# A nanobody against an ACT domain-containing protein

The surface this nanobody covers consists of a helix, a strand and the loop between them, on an ACT domain-containing protein from Nocardioides. It offers hydrophobic side chains, exposed backbone and some acidic groups.

Target sequence: MTDQLPETLLITLSGKDRPGVTSTIFATLSRAGVEVVDIEQIVLRGRLILGVLVTAPRDWKKLSAAVVETAQALDMTVDVERGVGDNRSRAVAAPT

Starting nanobody: QVQLQESGGGLVQAGGSLRLSCAASERISSFPYMGWFRQGPGKEREFAAAISRSGDSTYYADSVKGRFTISRDNDKNTVYLQMNSLKPDDTAVYYCAATIVSSPRLIYNPRLIFYWGQGTQVTVSS

Structure prediction before any mutation:
């Protein structure tokens, strides 16, 4: 019964960390009308590794192209993977 | 582009009340959350309150819980912050915020907020 899992895009971005990378990616996502379901980032040795999980729009290929253009302008490596799932299984554990 | 305009700030005596309004240029139902952040003198911008698209969930910083109430009016395309029992420590510029983030654990982080208003000053005198 997997038809209740939302379709999502996983955007993976890596490259030199610099101010404004996250906000620039979010501007592209906002123009596409998608919601950010989750984000994780790690900075190691001045390099950013950023994972952004978004709702998949109907024309997800257009969004993917826009994300790739944004990443290229930032001189960053990008991958966009379509899938299902939204990280809801990470729900906050109730305190004991 | 999304434009957010705050109003209702001003000078108030401690113990007093103010109601802030945030009018949006686009439908506020387009955003999973809208909210308020504030920035006191010499401090970083910090979360104050947020409300979900449906209005069913509200979130507050511990420092304002019980004194501030966030609400929304979709027909007027406006989000409100009712601030009661104001203290001098509440003195700040208050910013309306709109986010495309749909996970509630992420709404507290100002770095993940893309749409901001210009801010309205609230000054609480003793």
């Amino acid at each position: 019964m997997t038809d209740q899992l939302p379709e999502t895009l996983l955007i993976t971005l890596s490259g030199k960390d610099r101010p404004g990378v996250t906000s620039t990616i979010f501007a592209t996502l906002s123009r596409a009308g998608v919601e950010v379901v989750d984000i994780e980032q790690i900075v190691l040795r001045g390099r950013l590794i950023l994972g952004v999980l978004v709702t998949a729009p109907r024309d997800w290929k257009k969004l993917s192209a826009a994300v790739v253009e944004t990443a290229q302008a930032l001189d960053m490596t990008v991958d966009v993977e379509r899938g299902v799932g939204d990280n809801r299984s990470r729900a906050v554990a109730a305190p004991t | 582009q999304v434009q957010l305009q705050e109003s209702g700030g001003g000078l108030v005596q401690a113990g007093g009340s103010l109601r802030l309004s945030c009018a949006a240029s686009e439908r506020i139902s387009s955003f999973p959350y809208m909210g308020w952040f504030r920035q006191g003198p010499g401090k970083e911008r910090e979360f104050a309150a947020a409300i979900s698209r449906s209005g069913d969930s509200t979130y507050y910083a511990d420092s304002v819980k019980g004194r501030f109430t966030i609400s929304r009016d979709n027909d007027k395309n406006t989000v409100y912050l009712q601030m009661n029992s104001l203290k001098p420590d509440d003195t700040a510029v208050y910013y309306c915020a709109a986010t495309i983030v749909s996970s509630p654990r992420l709404i507290y982080n100002p770095r993940l907020i893309f749409y901001w208003g210009q801010g309205t000053q609230v000054t609480v005198s003793s």

All structures and outcomes here are computed predictions, not measurements. Residues are numbered sequentially along each chain, without an antibody numbering scheme. Each round alters the nanobody and is compared with the parent, the best design so far.

## The strand edge

Problem: Binder S103, in CDR3, only grazes target V36 and V37. What does S103->N do?

Solution: It is predicted to strengthen binding and is carried forward. N103 hydrogen-bonds to the backbone of target V37, probably because the longer amide reaches further than serine's hydroxyl. Binder V101 also gains contact with target F26.

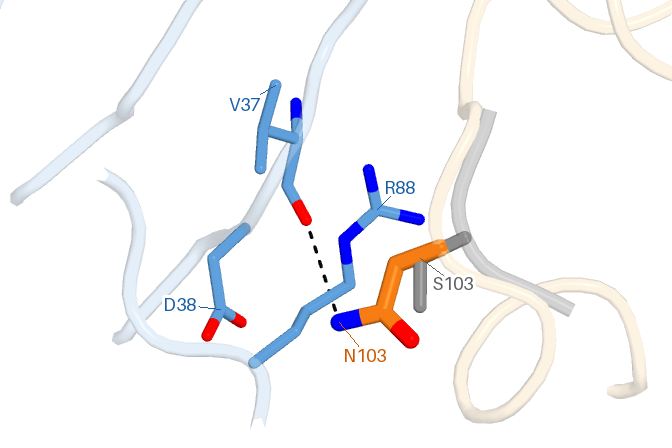
S103->N beside target V37, D38 and R88, with the old side chain gray, the new one orange and target residues blue. The close-ups each come from a single predicted structure, whose polar contacts are dashed; the description keeps to bonds found in a majority of the models.

## CDR1 and CDR2

Problem: Binder R53, in CDR2, forms a salt bridge with target E35. What happens with R53->K?

Solution: The change is predicted to weaken binding and is dropped. No reliable bound arrangement emerges. Lysine keeps the charge, so arginine's reach or broad guanidinium group may matter.

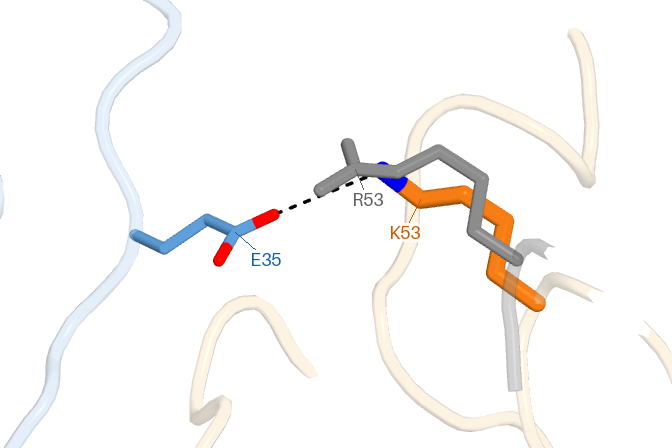
R53->K near target E35.

Problem: Binder Y59, also in CDR2, has no lasting contact with the target. How does Y59->L fare?

Solution: Predicted binding is about the same, and the parent stays. Leucine finds no stable contact either, consistent with a position outside the interface.

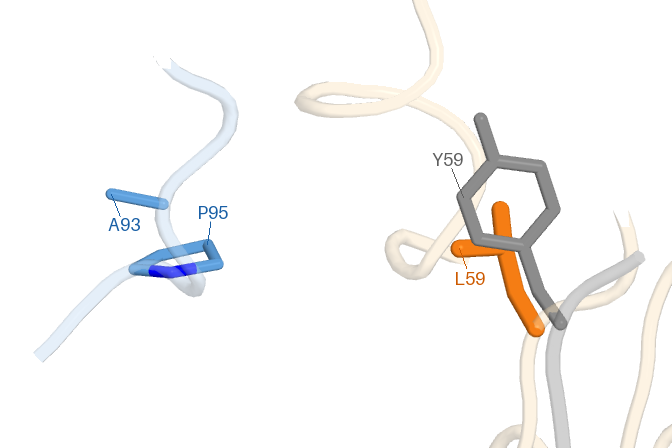
Y59->L, with target A93 and P95.

Problem: Binder P32, in CDR1, rests against target E35. What follows from P32->H?

Solution: Histidine is predicted to weaken binding, so proline stays. H32 only brushes E35, and the nanobody shifts. Binder S102 gains a hydrogen bond to E35, but R53 loses its salt bridge and I100 loses contact with target F26 and L29. The larger side chain may fit poorly where compact proline sits.

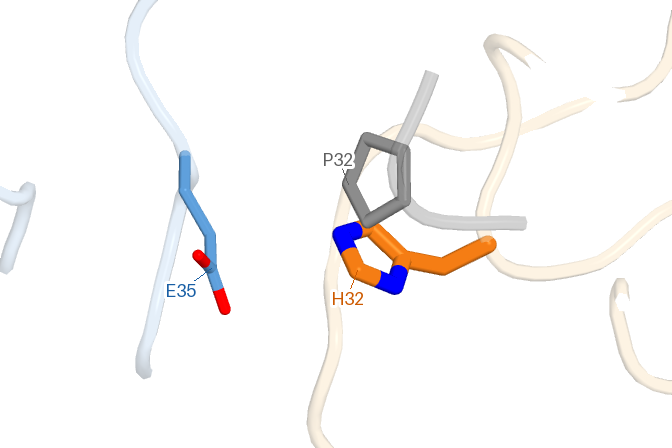
P32->H beside target E35.

## The helix face

Problem: Binder Y115, in CDR3, lies against target S30 and hydrogen-bonds to it. What is the effect of Y115->W?

Solution: It is predicted to strengthen binding greatly and joins the parent. W115 gives up the hydrogen bond but packs against both F26 and S30 of the target. Covering the hydrophobic F26 with a broader ring appears to be worth more than the polar contact.

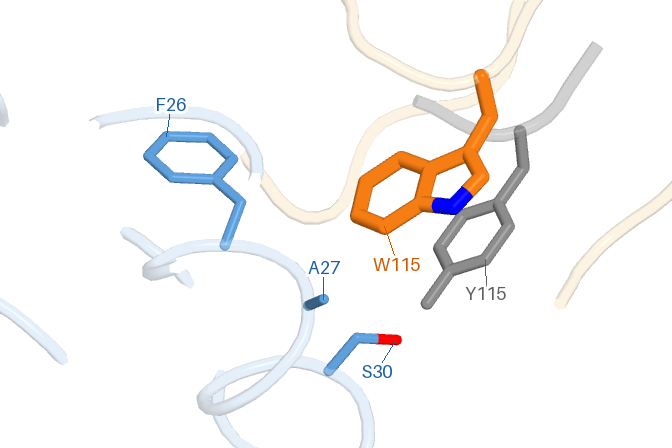
Y115->W beside target F26, A27 and S30.

Problem: Binder F114, in CDR3, covers target T22, S23 and F26. How does F114->L compare?

Solution: Leucine is predicted to weaken binding and is set aside. Of these partners it keeps only F26, which binder W115 no longer contacts. New binder contacts, from R105 to target D38, L106 to I39 and L112 to F26, apparently do not make up for the missing ring.

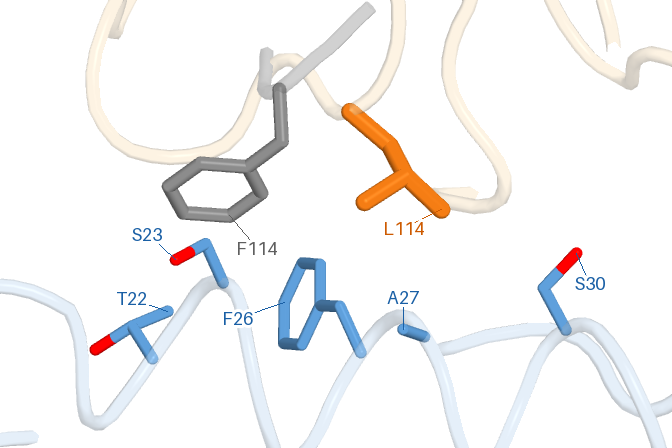
F114->L with target T22, S23, F26, A27 and S30.

## CDR3 along the strand and loop

Problem: Binder L112 packs against I39 on the target strand. What does L112->Q do?

Solution: It is predicted to weaken binding sharply, and leucine stays. The nanobody has no dependable placement. A polar amide is probably a poor partner for isoleucine's hydrocarbon side chain.

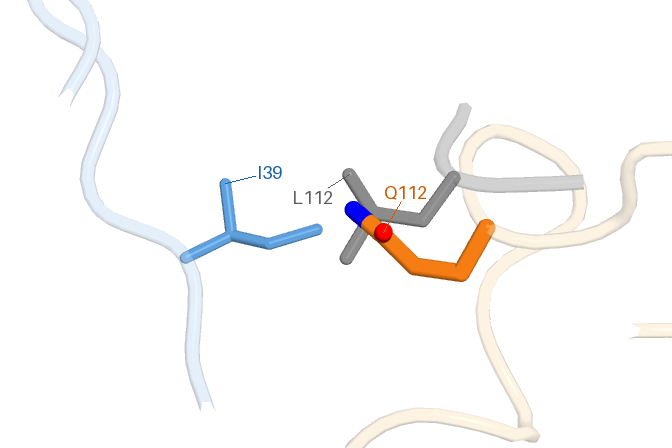
L112->Q near target I39.

Problem: Binder R111 makes no consistent target contact. What comes of R111->K?

Solution: Predicted binding hardly moves, and the parent is retained. Lysine also lacks a regular partner, so the shape of this charged group seems unimportant.

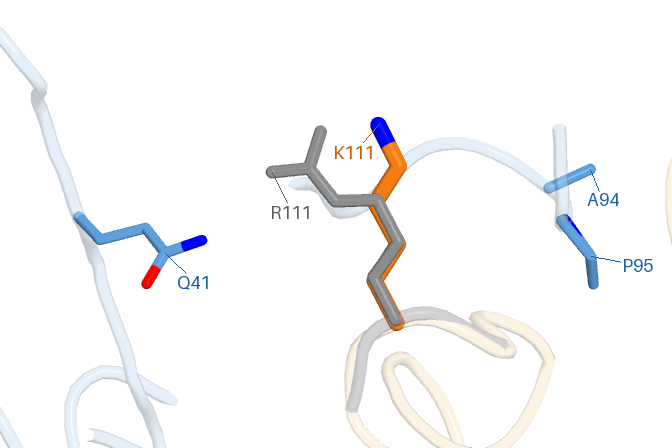
R111->K, with target Q41, A94 and P95.

Problem: Binder V101 sits against target F26 and V36, while binder P110 has no persistent contact. How does V101->I + P110->A fare?

Solution: The pair is predicted to strengthen binding, and both changes are carried forward. I101 has the same partners as valine, and A110 still has none. Isoleucine may fill the hydrophobic space better, or alanine may relax the loop, but their effects cannot be separated.

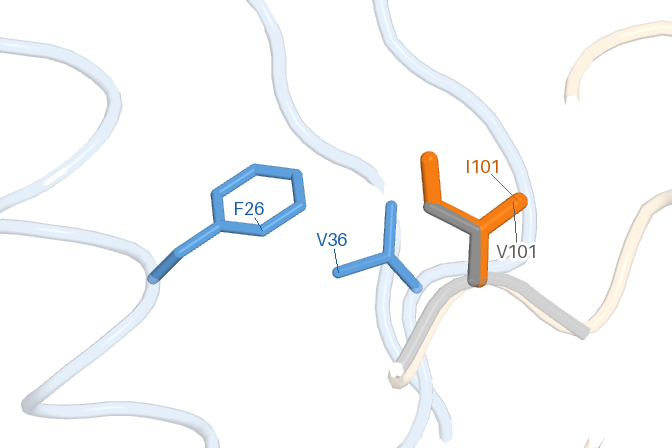
V101->I beside target F26 and V36.

## Across the strand and helix

Problem: Binder N103 hydrogen-bonds to the backbone of target V37, and W115 lies on target F26 and S30. What happens with N103->S + W115->Y?

Solution: Together they are predicted to weaken binding, and neither is kept. S103 merely skims target V36 and V37, and Y115 skims F26, A27 and S30, although binder R105 gains a salt bridge to target D38. This agrees with the earlier rounds that favor asparagine and tryptophan individually.

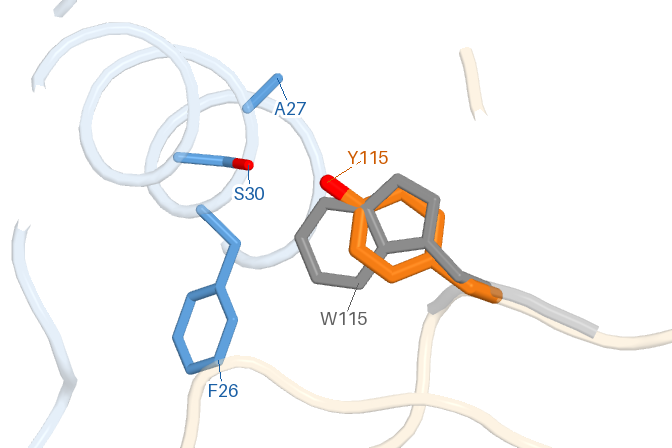
W115->Y beside target F26, A27 and S30.

Problem: Binder F114 still covers target T22, S23 and F26. What follows from F114->D?

Solution: Aspartate is predicted to weaken binding severely and is discarded. No convincing complex emerges. A short, charged group probably cannot cover this patch and is costly to bury against F26.

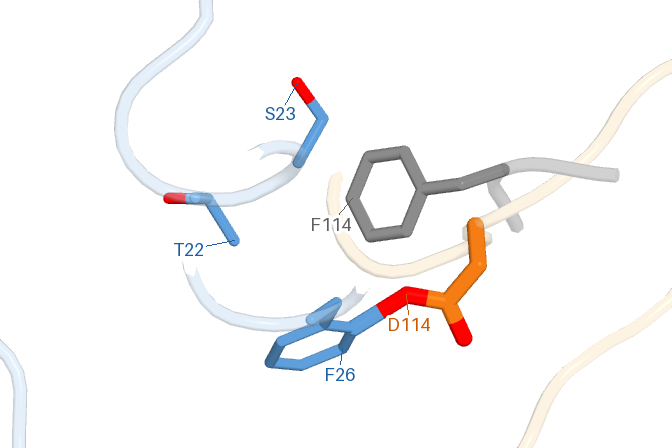
F114->D near target T22, S23 and F26.

Problem: Against the same target residues, how does F114->I compare?

Solution: It is predicted to weaken binding, so phenylalanine remains. I114 touches T22, S23 and F26 too, so the contacts alone do not explain the loss. Taken with leucine and aspartate, it suggests that a flat aromatic ring fits this surface best.

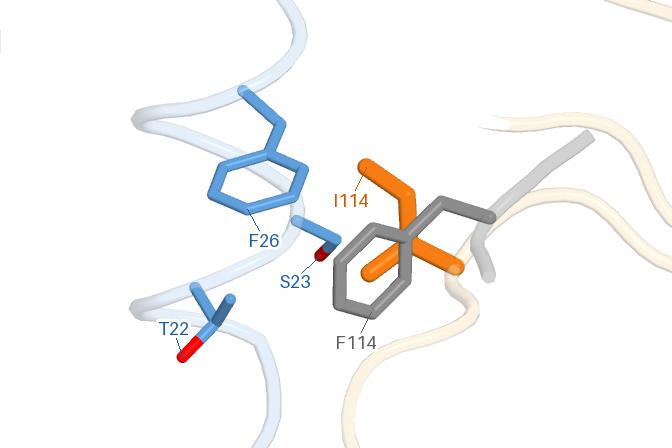
F114->I beside target T22, S23 and F26.

## The helix–loop junction and the strand

Problem: Binder I100, in CDR3, nestles against target F26, L29, S30 and V36, with a backbone-to-backbone hydrogen bond to V36. Binder R105 lightly touches target R88. What does I100->H + R105->E do?

Solution: The pair is predicted to weaken binding greatly and is dropped. The bound position becomes uncertain. Histidine may suit the hydrophobic patch poorly, and glutamate may be repelled by target D38 and E40, but neither is tested alone.

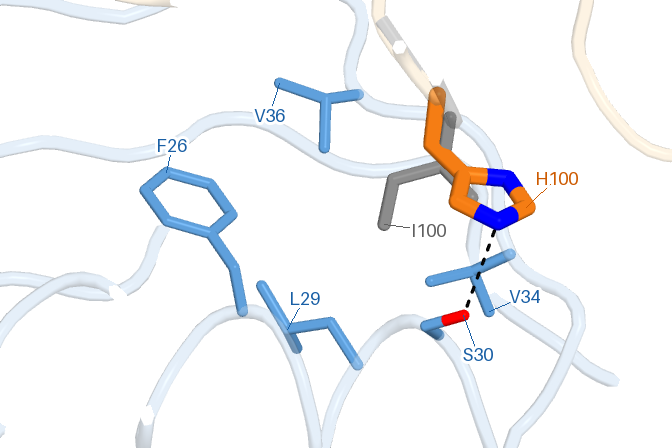
I100->H with target F26, L29, S30, V34 and V36.

Problem: Binder L112 rests on target I39. What is the effect of L112->Y?

Solution: Tyrosine is predicted to weaken binding, and the parent stands. Y112 still packs against I39, which leaves the loss unexplained by contacts. The ring may offer the necessary nonpolar surface in a less suitable shape.

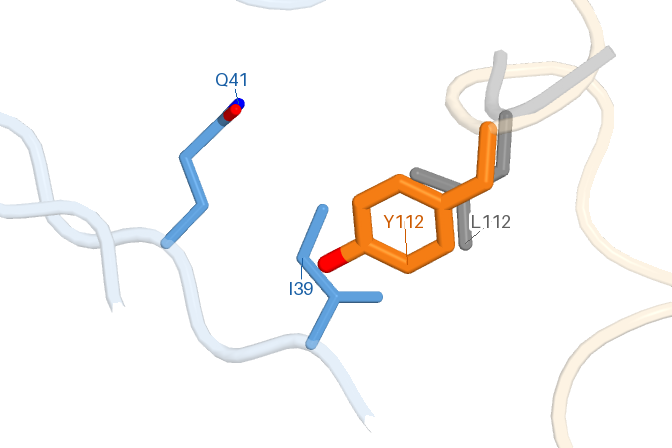
L112->Y beside target I39 and Q41.

Problem: Binder I100 contacts target F26, L29, S30 and V36, and N103 bonds to the backbone of target V37. How does I100->L + N103->R fare?

Solution: These changes are predicted to weaken binding sharply, so neither is kept. No trustworthy arrangement is found. Leucine branches differently from isoleucine, and arginine may be too long for asparagine's hydrogen bond. Either could be responsible.

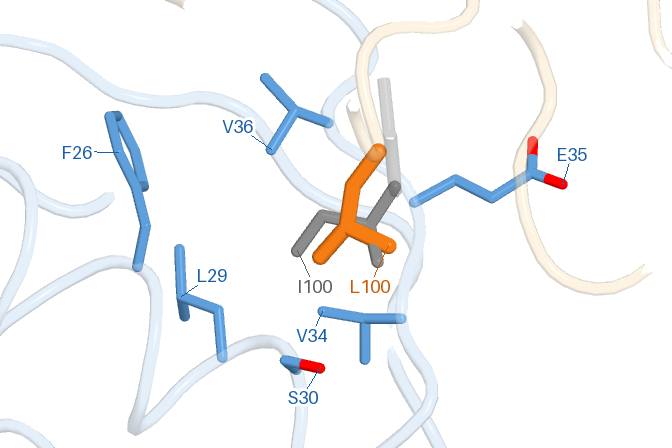
I100->L with target F26, L29, S30, E35 and V36.

Problem: Binder L112 again starts out against target I39. What comes of L112->N?

Solution: It is predicted to weaken binding drastically and is set aside. As with glutamine, the nanobody cannot be placed reliably. Asparagine is close to leucine in size, which points to polarity as the likely cause.

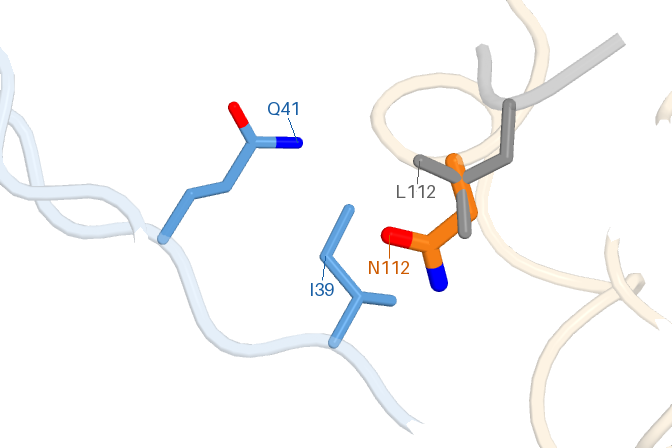
L112->N near target I39 and Q41.

Problem: In the current parent, binder R111 just brushes target Q41. What happens with R111->L?

Solution: Predicted binding is essentially unchanged, and arginine stays. L111 makes no lasting contact. Even the positive charge seems dispensable here.

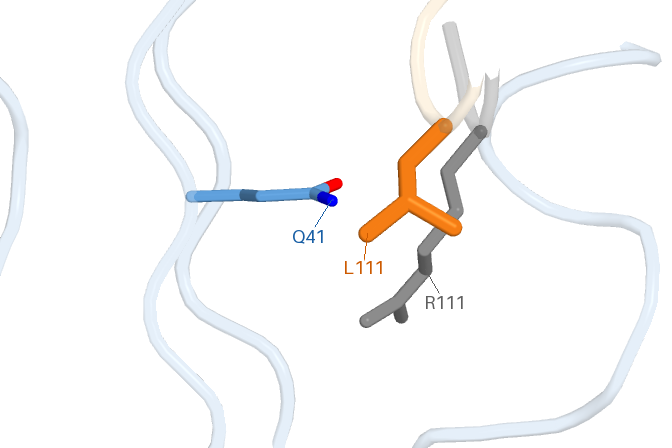
R111->L near target Q41.

Problem: Binder I100 and I101 both contact target F26 and V36, with I100 also reaching L29 and S30. What does I100->V + I101->T do?

Solution: The pair is predicted to weaken binding greatly and is discarded. No well-defined complex results. Both side chains shrink and threonine adds a hydroxyl, probably eroding the hydrophobic packing, though each one's share is unknown.

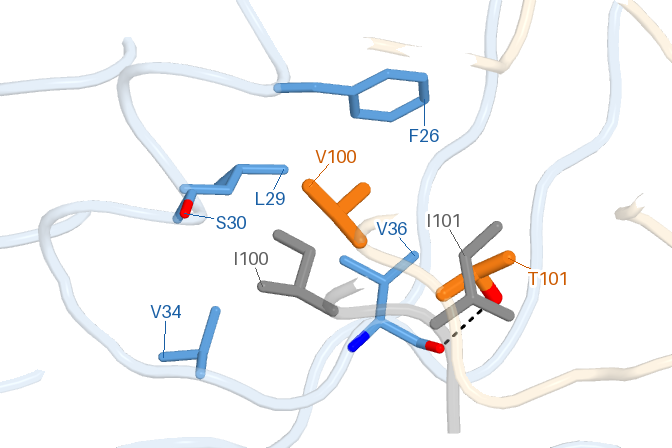
I100->V + I101->T with target F26, L29, S30, V34 and V36.

## What this target wants

The best design carries V101->I + S103->N + P110->A + Y115->W. Its interface is confidently modelled, and it is predicted to bind far more strongly than the starting nanobody.

Best design: QVQLQESGGGLVQAGGSLRLSCAASERISSFPYMGWFRQGPGKEREFAAAISRSGDSTYYADSVKGRFTISRDNDKNTVYLQMNSLKPDDTAVYYCAATIISNPRLIYNARLIFWWGQGTQVTVSS

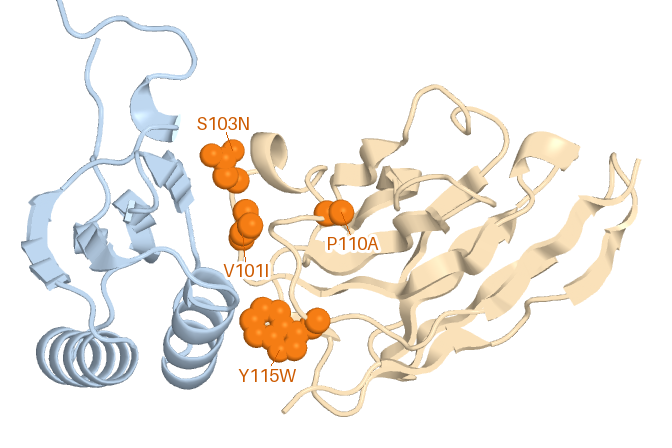
The whole final complex, with the target pale blue, the binder pale orange and side chains that differ from the start as orange spheres.

The predictions favor a CDR3 that surrounds target F26 with hydrophobic side chains. On the helix, that means binder F114 over T22, S23 and F26, and W115 over F26 and S30. Binder I100 and I101 span F26 and V36, though changes at these positions are only tested in pairs. Binder L112 suits target I39.

Along the loop and strand, the modelled interface uses backbone hydrogen bonds from binder I100 and S102 to target V36, and favors N103 for the backbone of V37. Target E35 is best served by binder R53 and the compact P32. Binder positions 59 and 111 tolerate the changes tried.

The predictions argue against polar amides or tyrosine at binder position 112, charged or aliphatic replacements for F114, lysine at 53 and histidine at 32.